Biochemist: The target is a bacterial (S)-ureidoglycine aminohydrolase cupin domain-containing protein: MNIDAVTTVDTVHTFRVVPDPDSYTSVSSEWAEEEFRAFELDNGSLGGLWRGKPGSVYFERWPYTEMCVIINGHIAIEDSDGGRRDFRTGDAFVIPEGFRGTWVTVTPTEKYFVGVATGSSLT

The starting binder is an antibody Fv: VH: QVQLVQSGAEVKKPGASVKVSCKASGYGYDLPRINWVRQAPGQGLEWMGEIVFTKDKAYYDEKFQGRVTMTRDTSISTAYMELSRLRSDDTAVYYCARNIGFGTYNFNYWGQGTTVTVSS VL: DIQMTQSPSFLSASVGDRVTITCRASQSIDKHLAWYQQKPEKAPKRLIYKASSLQSGVPSRFSGSGSGTEFTLTISSLQPEDFATYYCQQYYDRPLTFGQGTKLEIK

Predicted complex (target, then binder):
Amino acid sequence: MNIDAVTTVDTVHTFRVVPDPDSYTSVSSEWAEEEFRAFELDNGSLGGLWRGKPGSVYFERWPYTEMCVIINGHIAIEDSDGGRRDFRTGDAFVIPEGFRGTWVTVTPTEKYFVGVATGSSLT
Amino acid sequence: QVQLVQSGAEVKKPGASVKVSCKASGYGYDLPRINWVRQAPGQGLEWMGEIVFTKDKAYYDEKFQGRVTMTRDTSISTAYMELSRLRSDDTAVYYCARNIGFGTYNFNYWGQGTTVTVSS
Amino acid sequence: DIQMTQSPSFLSASVGDRVTITCRASQSIDKHLAWYQQKPEKAPKRLIYKASSLQSGVPSRFSGSGSGTEFTLTISSLQPEDFATYYCQQYYDRPLTFGQGTKLEIK
Repeated sequence: MNIDAVTTVDTVHTFRVVPDPDSYTSVSSEWAEEEFRAFELDNGSLGGLWRGKPGSVYFERWPYTEMCVIINGHIAIEDSDGGRRDFRTGDAFVIPEGFRGTWVTVTPTEKYFVGVATGSSLT
Repeated sequence: QVQLVQSGAEVKKPGASVKVSCKASGYGYDLPRINWVRQAPGQGLEWMGEIVFTKDKAYYDEKFQGRVTMTRDTSISTAYMELSRLRSDDTAVYYCARNIGFGTYNFNYWGQGTTVTVSS
Repeated sequence: DIQMTQSPSFLSASVGDRVTITCRASQSIDKHLAWYQQKPEKAPKRLIYKASSLQSGVPSRFSGSGSGTEFTLTISSLQPEDFATYYCQQYYDRPLTFGQGTKLEIK
């Protein structure tokens, strides 16, 4: 393995994925996102650049422990008990695997992200 | 370890239906999709469709539209593929397959296959 | 539908040979291509995804390359366990489609 394996995290040196909204339990009608994956491991861990338009998506169980760094924009994380936290340009945070809650893209947002999967049992 | 275990071999007459099961076990993350791929004797692989567990929604290749039904039972982590109005050219090994990656539609886990023989 | 065409359909080779199998898509699929190995009476095994990413546990003698419409699978030094049928698969759009297969036989 040499220097060519070092990947710039941008829209041209990565693998673009647009997740199928049908894969989510609940998603707002105008939800739009795209991922630019710099790596993807066999255990389901991944990371890269993400872009999203305003909207929301509900997770019964967050699929991995996810570290996010907001490059620009505004998102909120809401739990099932009325709790909410807002994160903006320059903020970094971690959502633990198994968290039950909603990602709200409040304004058009870009982030770097890393999802670390522990191999939890799923279908 | 992710495992896909399929139901046993079936022998059917033309005009009948067959229902193949695929039980998933082991671990992975989120958004399970089960795909069905068949292979006639001496032939290549042919995608039939997929079932999305979270929405109980299926997508079929148009070749099978109207004859195939793909379903799931989340309580036992099992997917089903039912093919009706069987013909002799439906004789094949039927595989279930899946991936772990979110939004990834290639298959790193396969069931052992279920042989369906359609003969008079 | 996106058609996948493999060549050759049959390949006869000896242990130690370098072999190359090609796969052509009827339209650009970017890098949404996987390669599978299938031995008789067994399920396919994924070797490569994203055109060039090697599946964990697959020997380094296997490599993939290509983007757009042209893709290759290379085995740098053929081993006895590599005699099998190889399939490419696009996953750019539904329906998901496979190449017709390349049977690699002992010479």

What site are we considering?

Structural biologist: A surface mixing hydrophobic residues, such as Phe15 and Leu46, with the acids Asp20, Asp22, Glu40 and Asp42. I mark binder residues HC or LC for heavy or light chain, numbered sequentially along each; unmarked residues are the target's. All structures and binding effects here are computed rather than measured, and may be mistaken.

Biochemist: What does HC T54V do in CDR-H2?

Structural biologist: The starting design, our baseline, has no reliable pose, so the threonine's partners are unknown. Predicted affinity falls. Valine swaps a hydroxyl for a methyl, but no dependable contacts explain the result.

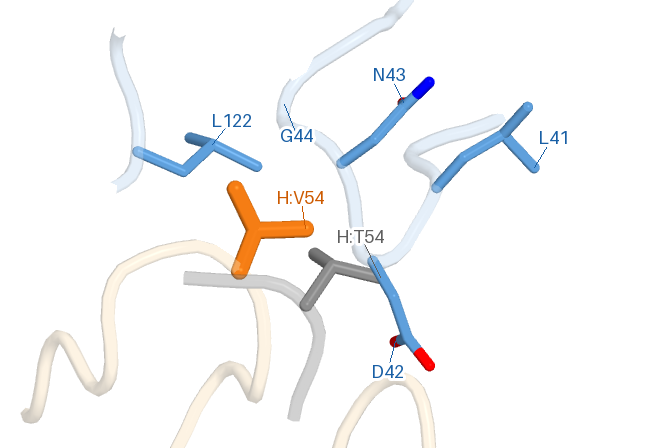
HC T54V near target Asp42 and Asn43, with the old binder overlaid on the new pose, the old side chain gray, the new orange and target residues blue. These views use one predicted model apiece and draw its polar contacts as dashes; the text follows the consensus of the predictions, so the two can differ.

Biochemist: And HC F102G with LC K50Y?

Structural biologist: These sit in CDR-H3 and CDR-L2, with no known partners. The mutant underperforms in silico. Its placement is also uncertain, so I cannot blame either substitution.

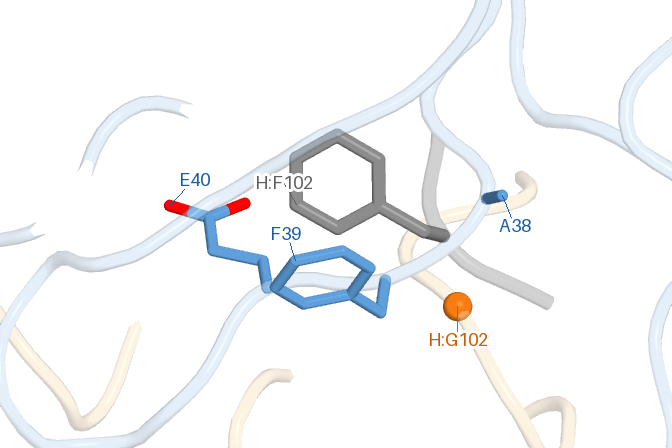
HC F102G near target Ala38, Phe39 and Glu40, with the old binder overlaid.

Biochemist: What about HC K55N, K57R and I100N together?

Structural biologist: The lysines lie in CDR-H2 and the isoleucine in CDR-H3, their contacts unresolved. The calculation disfavors the combination and offers no trustworthy structure to say why.

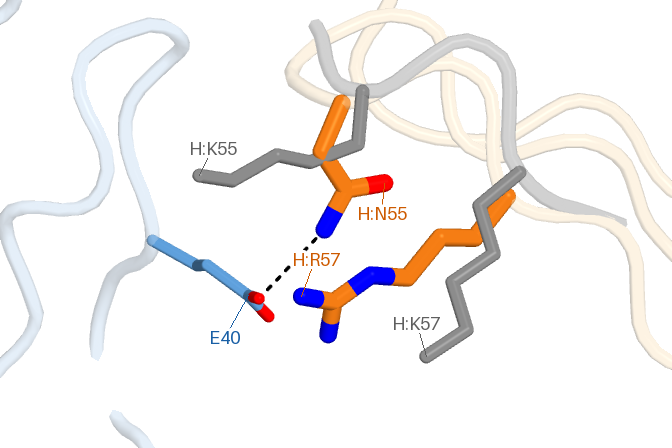
HC K55N and K57R near target Glu40, with the old binder overlaid.

Biochemist: How does LC R94H fare?

Structural biologist: This CDR-L3 arginine has no assignable partner, and replacing it is predicted to be deleterious. Losing positive charge could matter against an acidic surface, but that is conjecture without a pose.

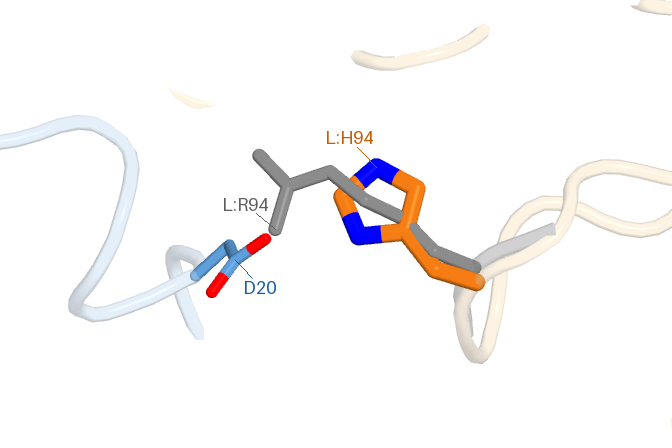
LC R94H near target Asp20, with the old binder overlaid.

Biochemist: And HC T54I?

Structural biologist: The threonine's contacts remain unknown, and predicted affinity falls again, still without a clear pose. Valine and isoleucine both lack its hydroxyl, which suggests that group is useful. The starting design remains the baseline.

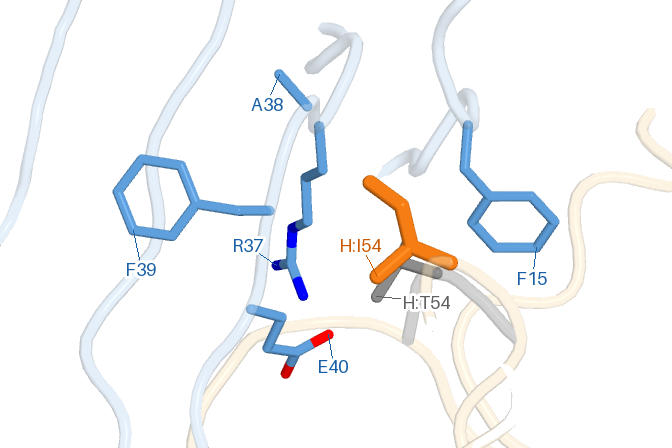
HC T54I near target Phe15, Arg37 and Glu40, with the old binder overlaid.

Biochemist: What happens with HC G101L?

Structural biologist: This CDR-H3 glycine has no side chain and no established contacts. Predicted affinity rises sharply, and the mutant becomes the baseline. The complex now has a credible pose, with the leucine resting against Glu40 and Gly44. It probably fills space that glycine leaves empty, and may also restrain the loop.

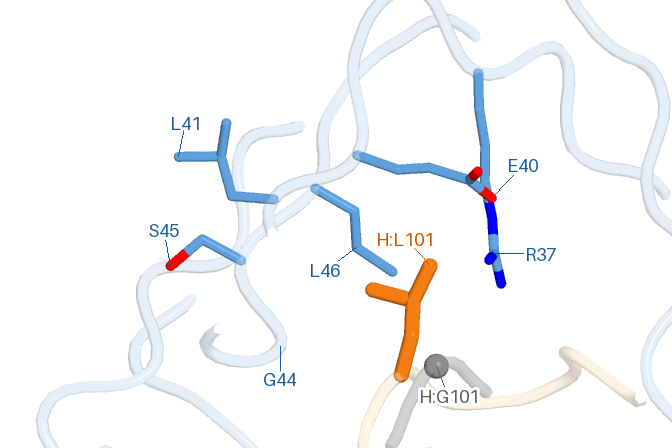
HC G101L among target Glu40, Gly44 and Leu46.

Biochemist: What of HC K57R and N108D with LC Y91V?

Structural biologist: HC Lys57 forms a salt bridge with Asp22, HC Asn108 in CDR-H3 grazes Asp42, and LC Tyr91 in CDR-L3 lies against Phe15. The mutant is strongly disfavored by the calculation, so the baseline stands. No reliable pose survives. An acid near Asp42 and the loss of a ring beside Phe15 are both plausible causes.

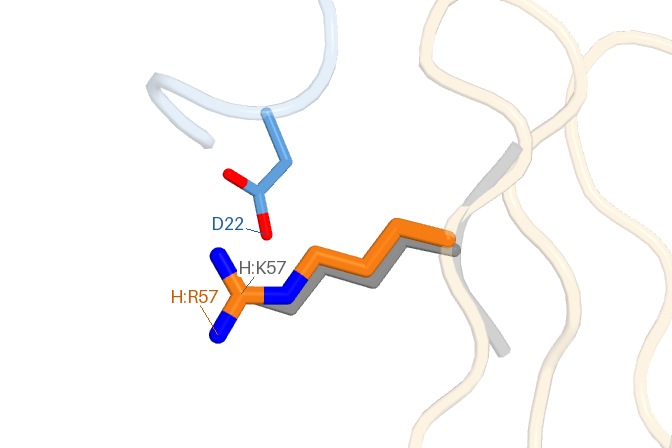
HC K57R beside target Asp22.

Biochemist: And HC Y29L and F102L with LC H32Y?

Structural biologist: HC Tyr29 in CDR-H1 brushes Pro63. HC Phe102 contacts Pro19, Ser23 and Tyr24, and its backbone hydrogen-bonds to Arg37. LC His32 in CDR-L1 touches Phe15. The set is predicted to be neutral and is not kept.

HC Leu29 has no stable partner, and HC Leu102 retains only Tyr24 and the backbone bond. LC Tyr32 keeps Phe15 and adds a hydrogen bond to the Arg16 backbone, while contacts with Asp42 and Gly119 appear elsewhere. Gains and losses may cancel.

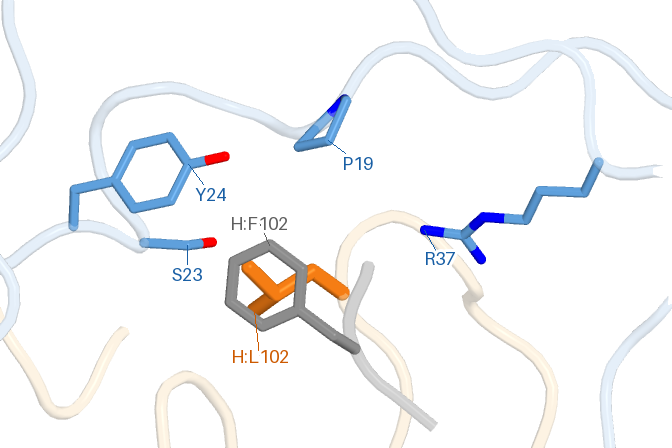
HC F102L with target Pro19, Ser23, Tyr24 and Arg37.

Biochemist: How about HC Y105R with LC K50A and Y91F?

Structural biologist: HC Tyr105 in CDR-H3 hydrogen-bonds to the Asp20 backbone. LC Lys50 and LC Tyr91 both touch Phe15, and the lysine also pairs with Glu40. This mutant outperforms the baseline in silico and replaces it.

HC Arg105 forms a salt bridge with Asp20, while LC Ala50 and LC Phe91 stay against Phe15. The Glu40 bridge is lost, and Asp22 switches its bridge from HC Lys57 to HC Arg33. Matching Asp20's charge while making Phe15's surroundings less polar may help, though no substitution can take sole credit.

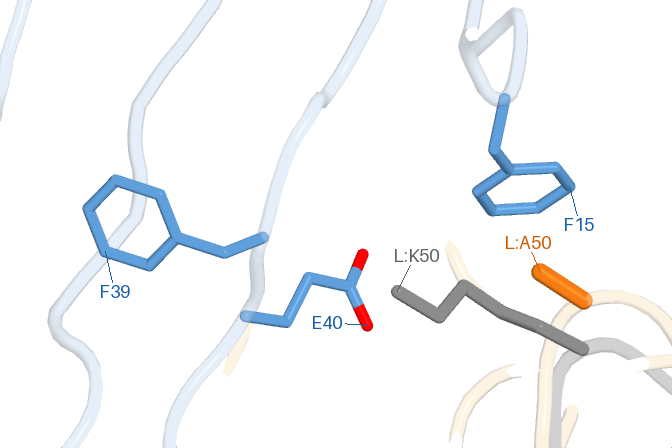
LC K50A with target Phe15, Phe39 and Glu40.

Biochemist: What do HC K55E and Y59K do?

Structural biologist: In CDR-H2, HC Lys55 leans on Asp22 and hydrogen-bonds to the Thr25 backbone, while HC Tyr59 hydrogen-bonds to Asp22. Predicted affinity falls steeply, and neither is kept. HC Lys59 does pair with Asp22, but HC Glu55 disengages and the pose shifts. HC Arg33 loses its bridges to Asp20 and Asp22, and LC Arg46 its bridge to Asp42. The acidic patch may repel the new glutamate.

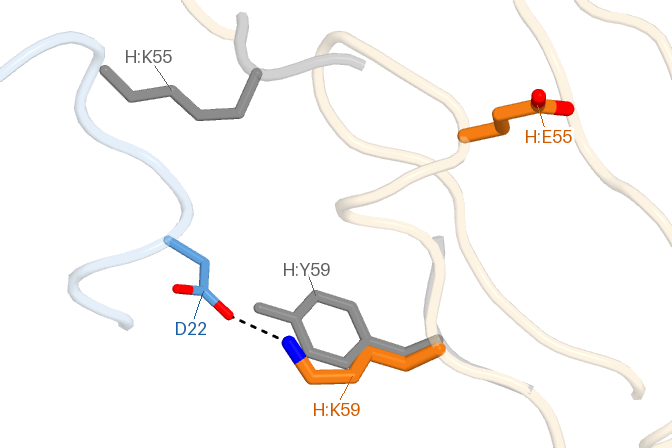
HC K55E and Y59K near target Asp22, with the old binder overlaid.

Biochemist: And HC Y29I, K55R and Y59N?

Structural biologist: In this baseline, HC Tyr29 touches Gly44 and Pro63 and bonds to their backbones; the other two hold Asp22 and Thr25 as before. The trio is predicted to be deleterious and is dropped. HC Arg55 stays on Asp22 and bonds to the Pro21 and Tyr24 backbones, but HC Ile29 and HC Asn59 make no lasting contact. Losing the tyrosines' reach probably outweighs anything arginine adds.

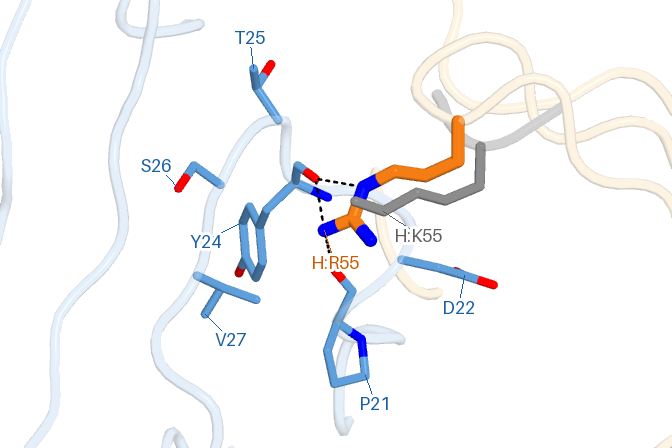
HC K55R with target Pro21, Asp22, Tyr24 and Thr25.

Biochemist: What about LC F91V alone?

Structural biologist: The phenylalanine sits against Phe15. The mutant underperforms by a wide margin in silico, so the ring stays. Valine no longer holds Phe15, and both the HC Arg33 bridge to Asp22 and the LC His32 bond to Arg16 disappear. Being hydrophobic seems insufficient here: tyrosine and phenylalanine reach Phe15, whereas valine is probably too short.

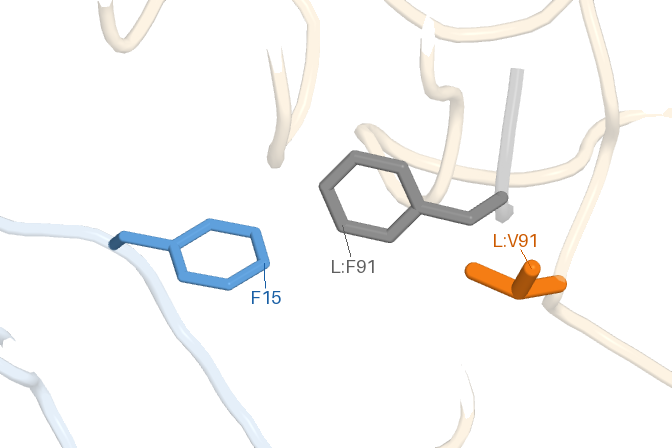
LC F91V beside target Phe15.

Biochemist: How do LC Y49R and R94L fare?

Structural biologist: LC Tyr49, a framework residue, lies against Glu40 and bonds to its backbone, and LC Arg94 pairs with Asp20. The calculation heavily disfavors this mutant, leaving the baseline unchanged. The binder can no longer be placed reliably. Arginine might seem suited to Glu40, but may not replace the ring's packing; the lost Asp20 bridge could also contribute.

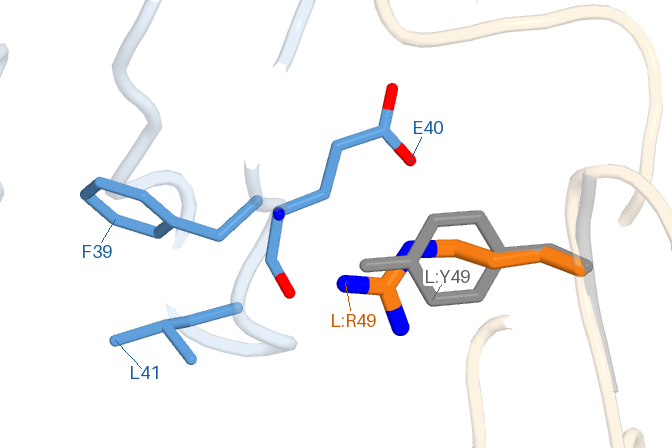
LC Y49R near target Phe39, Glu40 and Leu41, with the mutant overlaid on the earlier pose.

Biochemist: And HC F102Y with LC H32Y?

Structural biologist: HC Phe102 now touches Tyr24 and keeps its backbone bond to Arg37. LC His32 contacts Phe15 and bonds to the Arg16 backbone. The pair is predicted to be beneficial and joins the baseline.

HC Tyr102 nestles among Pro19, Glu35, Leu46 and Tyr64, hydrogen-bonding to Glu35 and Tyr64 while still holding Arg37. LC Tyr32 reproduces the histidine's contacts, and LC Arg94 loses its Asp20 bridge. The HC Tyr102 hydroxyl is a likely contributor, although this mutant does not isolate it.

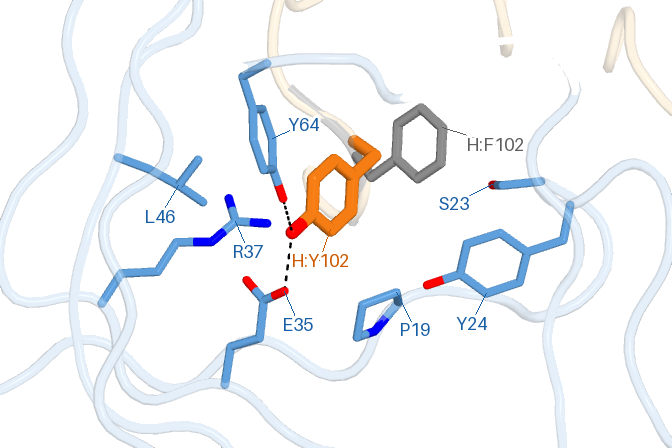
HC F102Y among target Pro19, Glu35, Arg37, Leu46 and Tyr64.

Biochemist: What happens with HC Y29F and LC Y32R?

Structural biologist: HC Tyr29 now rests on Leu122 and Thr123, and LC Tyr32 engages Phe15 and Arg16. Predicted affinity falls, so the baseline holds. HC Phe29 finds no consistent partner. LC Arg32 keeps the tyrosine's contacts but brings positive charge close to Arg16, and HC Tyr102 loses its hold on Glu35. Repulsion, the missing HC Tyr29 hydroxyl, or both could be responsible.

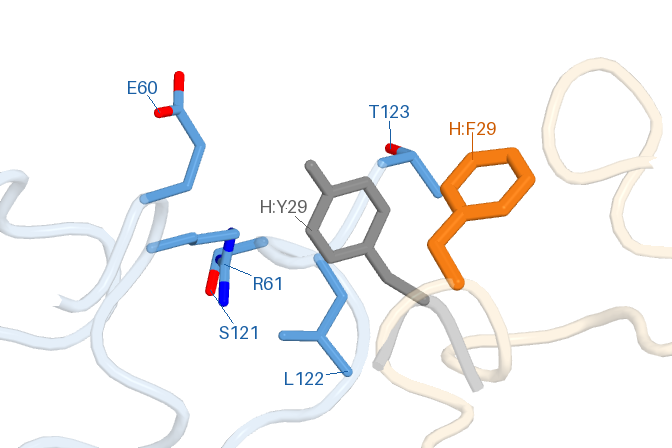
HC Y29F near target Arg61, Leu122 and Thr123.

Biochemist: Which design comes out best overall?

Structural biologist: The one carrying HC G101L, F102Y and Y105R with LC H32Y, K50A and Y91F. It far outperforms the start in silico, and its interface is modelled with confidence: VH: QVQLVQSGAEVKKPGASVKVSCKASGYGYDLPRINWVRQAPGQGLEWMGEIVFTKDKAYYDEKFQGRVTMTRDTSISTAYMELSRLRSDDTAVYYCARNILYGTRNFNYWGQGTTVTVSS VL: DIQMTQSPSFLSASVGDRVTITCRASQSIDKYLAWYQQKPEKAPKRLIYAASSLQSGVPSRFSGSGSGTEFTLTISSLQPEDFATYYCQQFYDRPLTFGQGTKLEIK

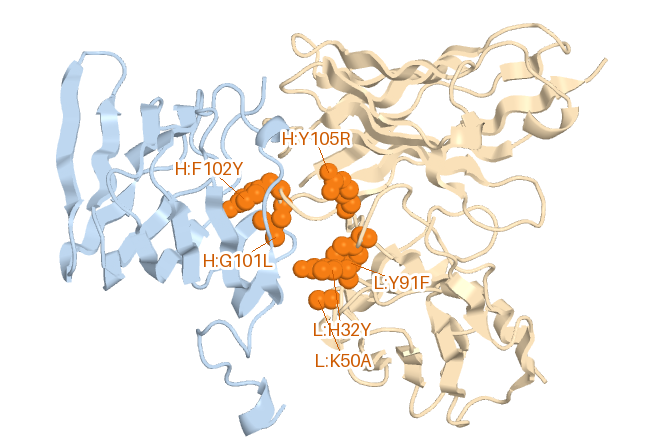
The whole final complex, with the target pale blue, the binder pale orange and side chains that differ from the start as orange spheres.

Biochemist: So what does this target want from a binder?

Structural biologist: The predictions favor a CDR-H3 with leucine at HC 101 against Glu40, Gly44 and Leu46, and an aromatic ring at LC 91 against Phe15. Single substitutions support both, as they do threonine at HC 54, which ultimately bonds to the Asp22 and Ser23 backbones.

On the evidence of combined substitutions, they also favor tyrosine at HC 102 reaching Glu35 and Tyr64, arginine at HC 105 facing Asp20, and LC Tyr32 and a small LC Ala50 around Phe15. In the model, HC Arg33, HC Lys55 and HC Tyr59 surround Asp22, LC Arg46 pairs with Asp42, and LC Tyr49 covers Glu40.

The calculations argue against valine at LC 91 and valine or isoleucine at HC 54. More tentatively, they discourage acids near Asp22 or Asp42, positive charge beside Arg16, and giving up the tyrosines at HC 59 and LC 49.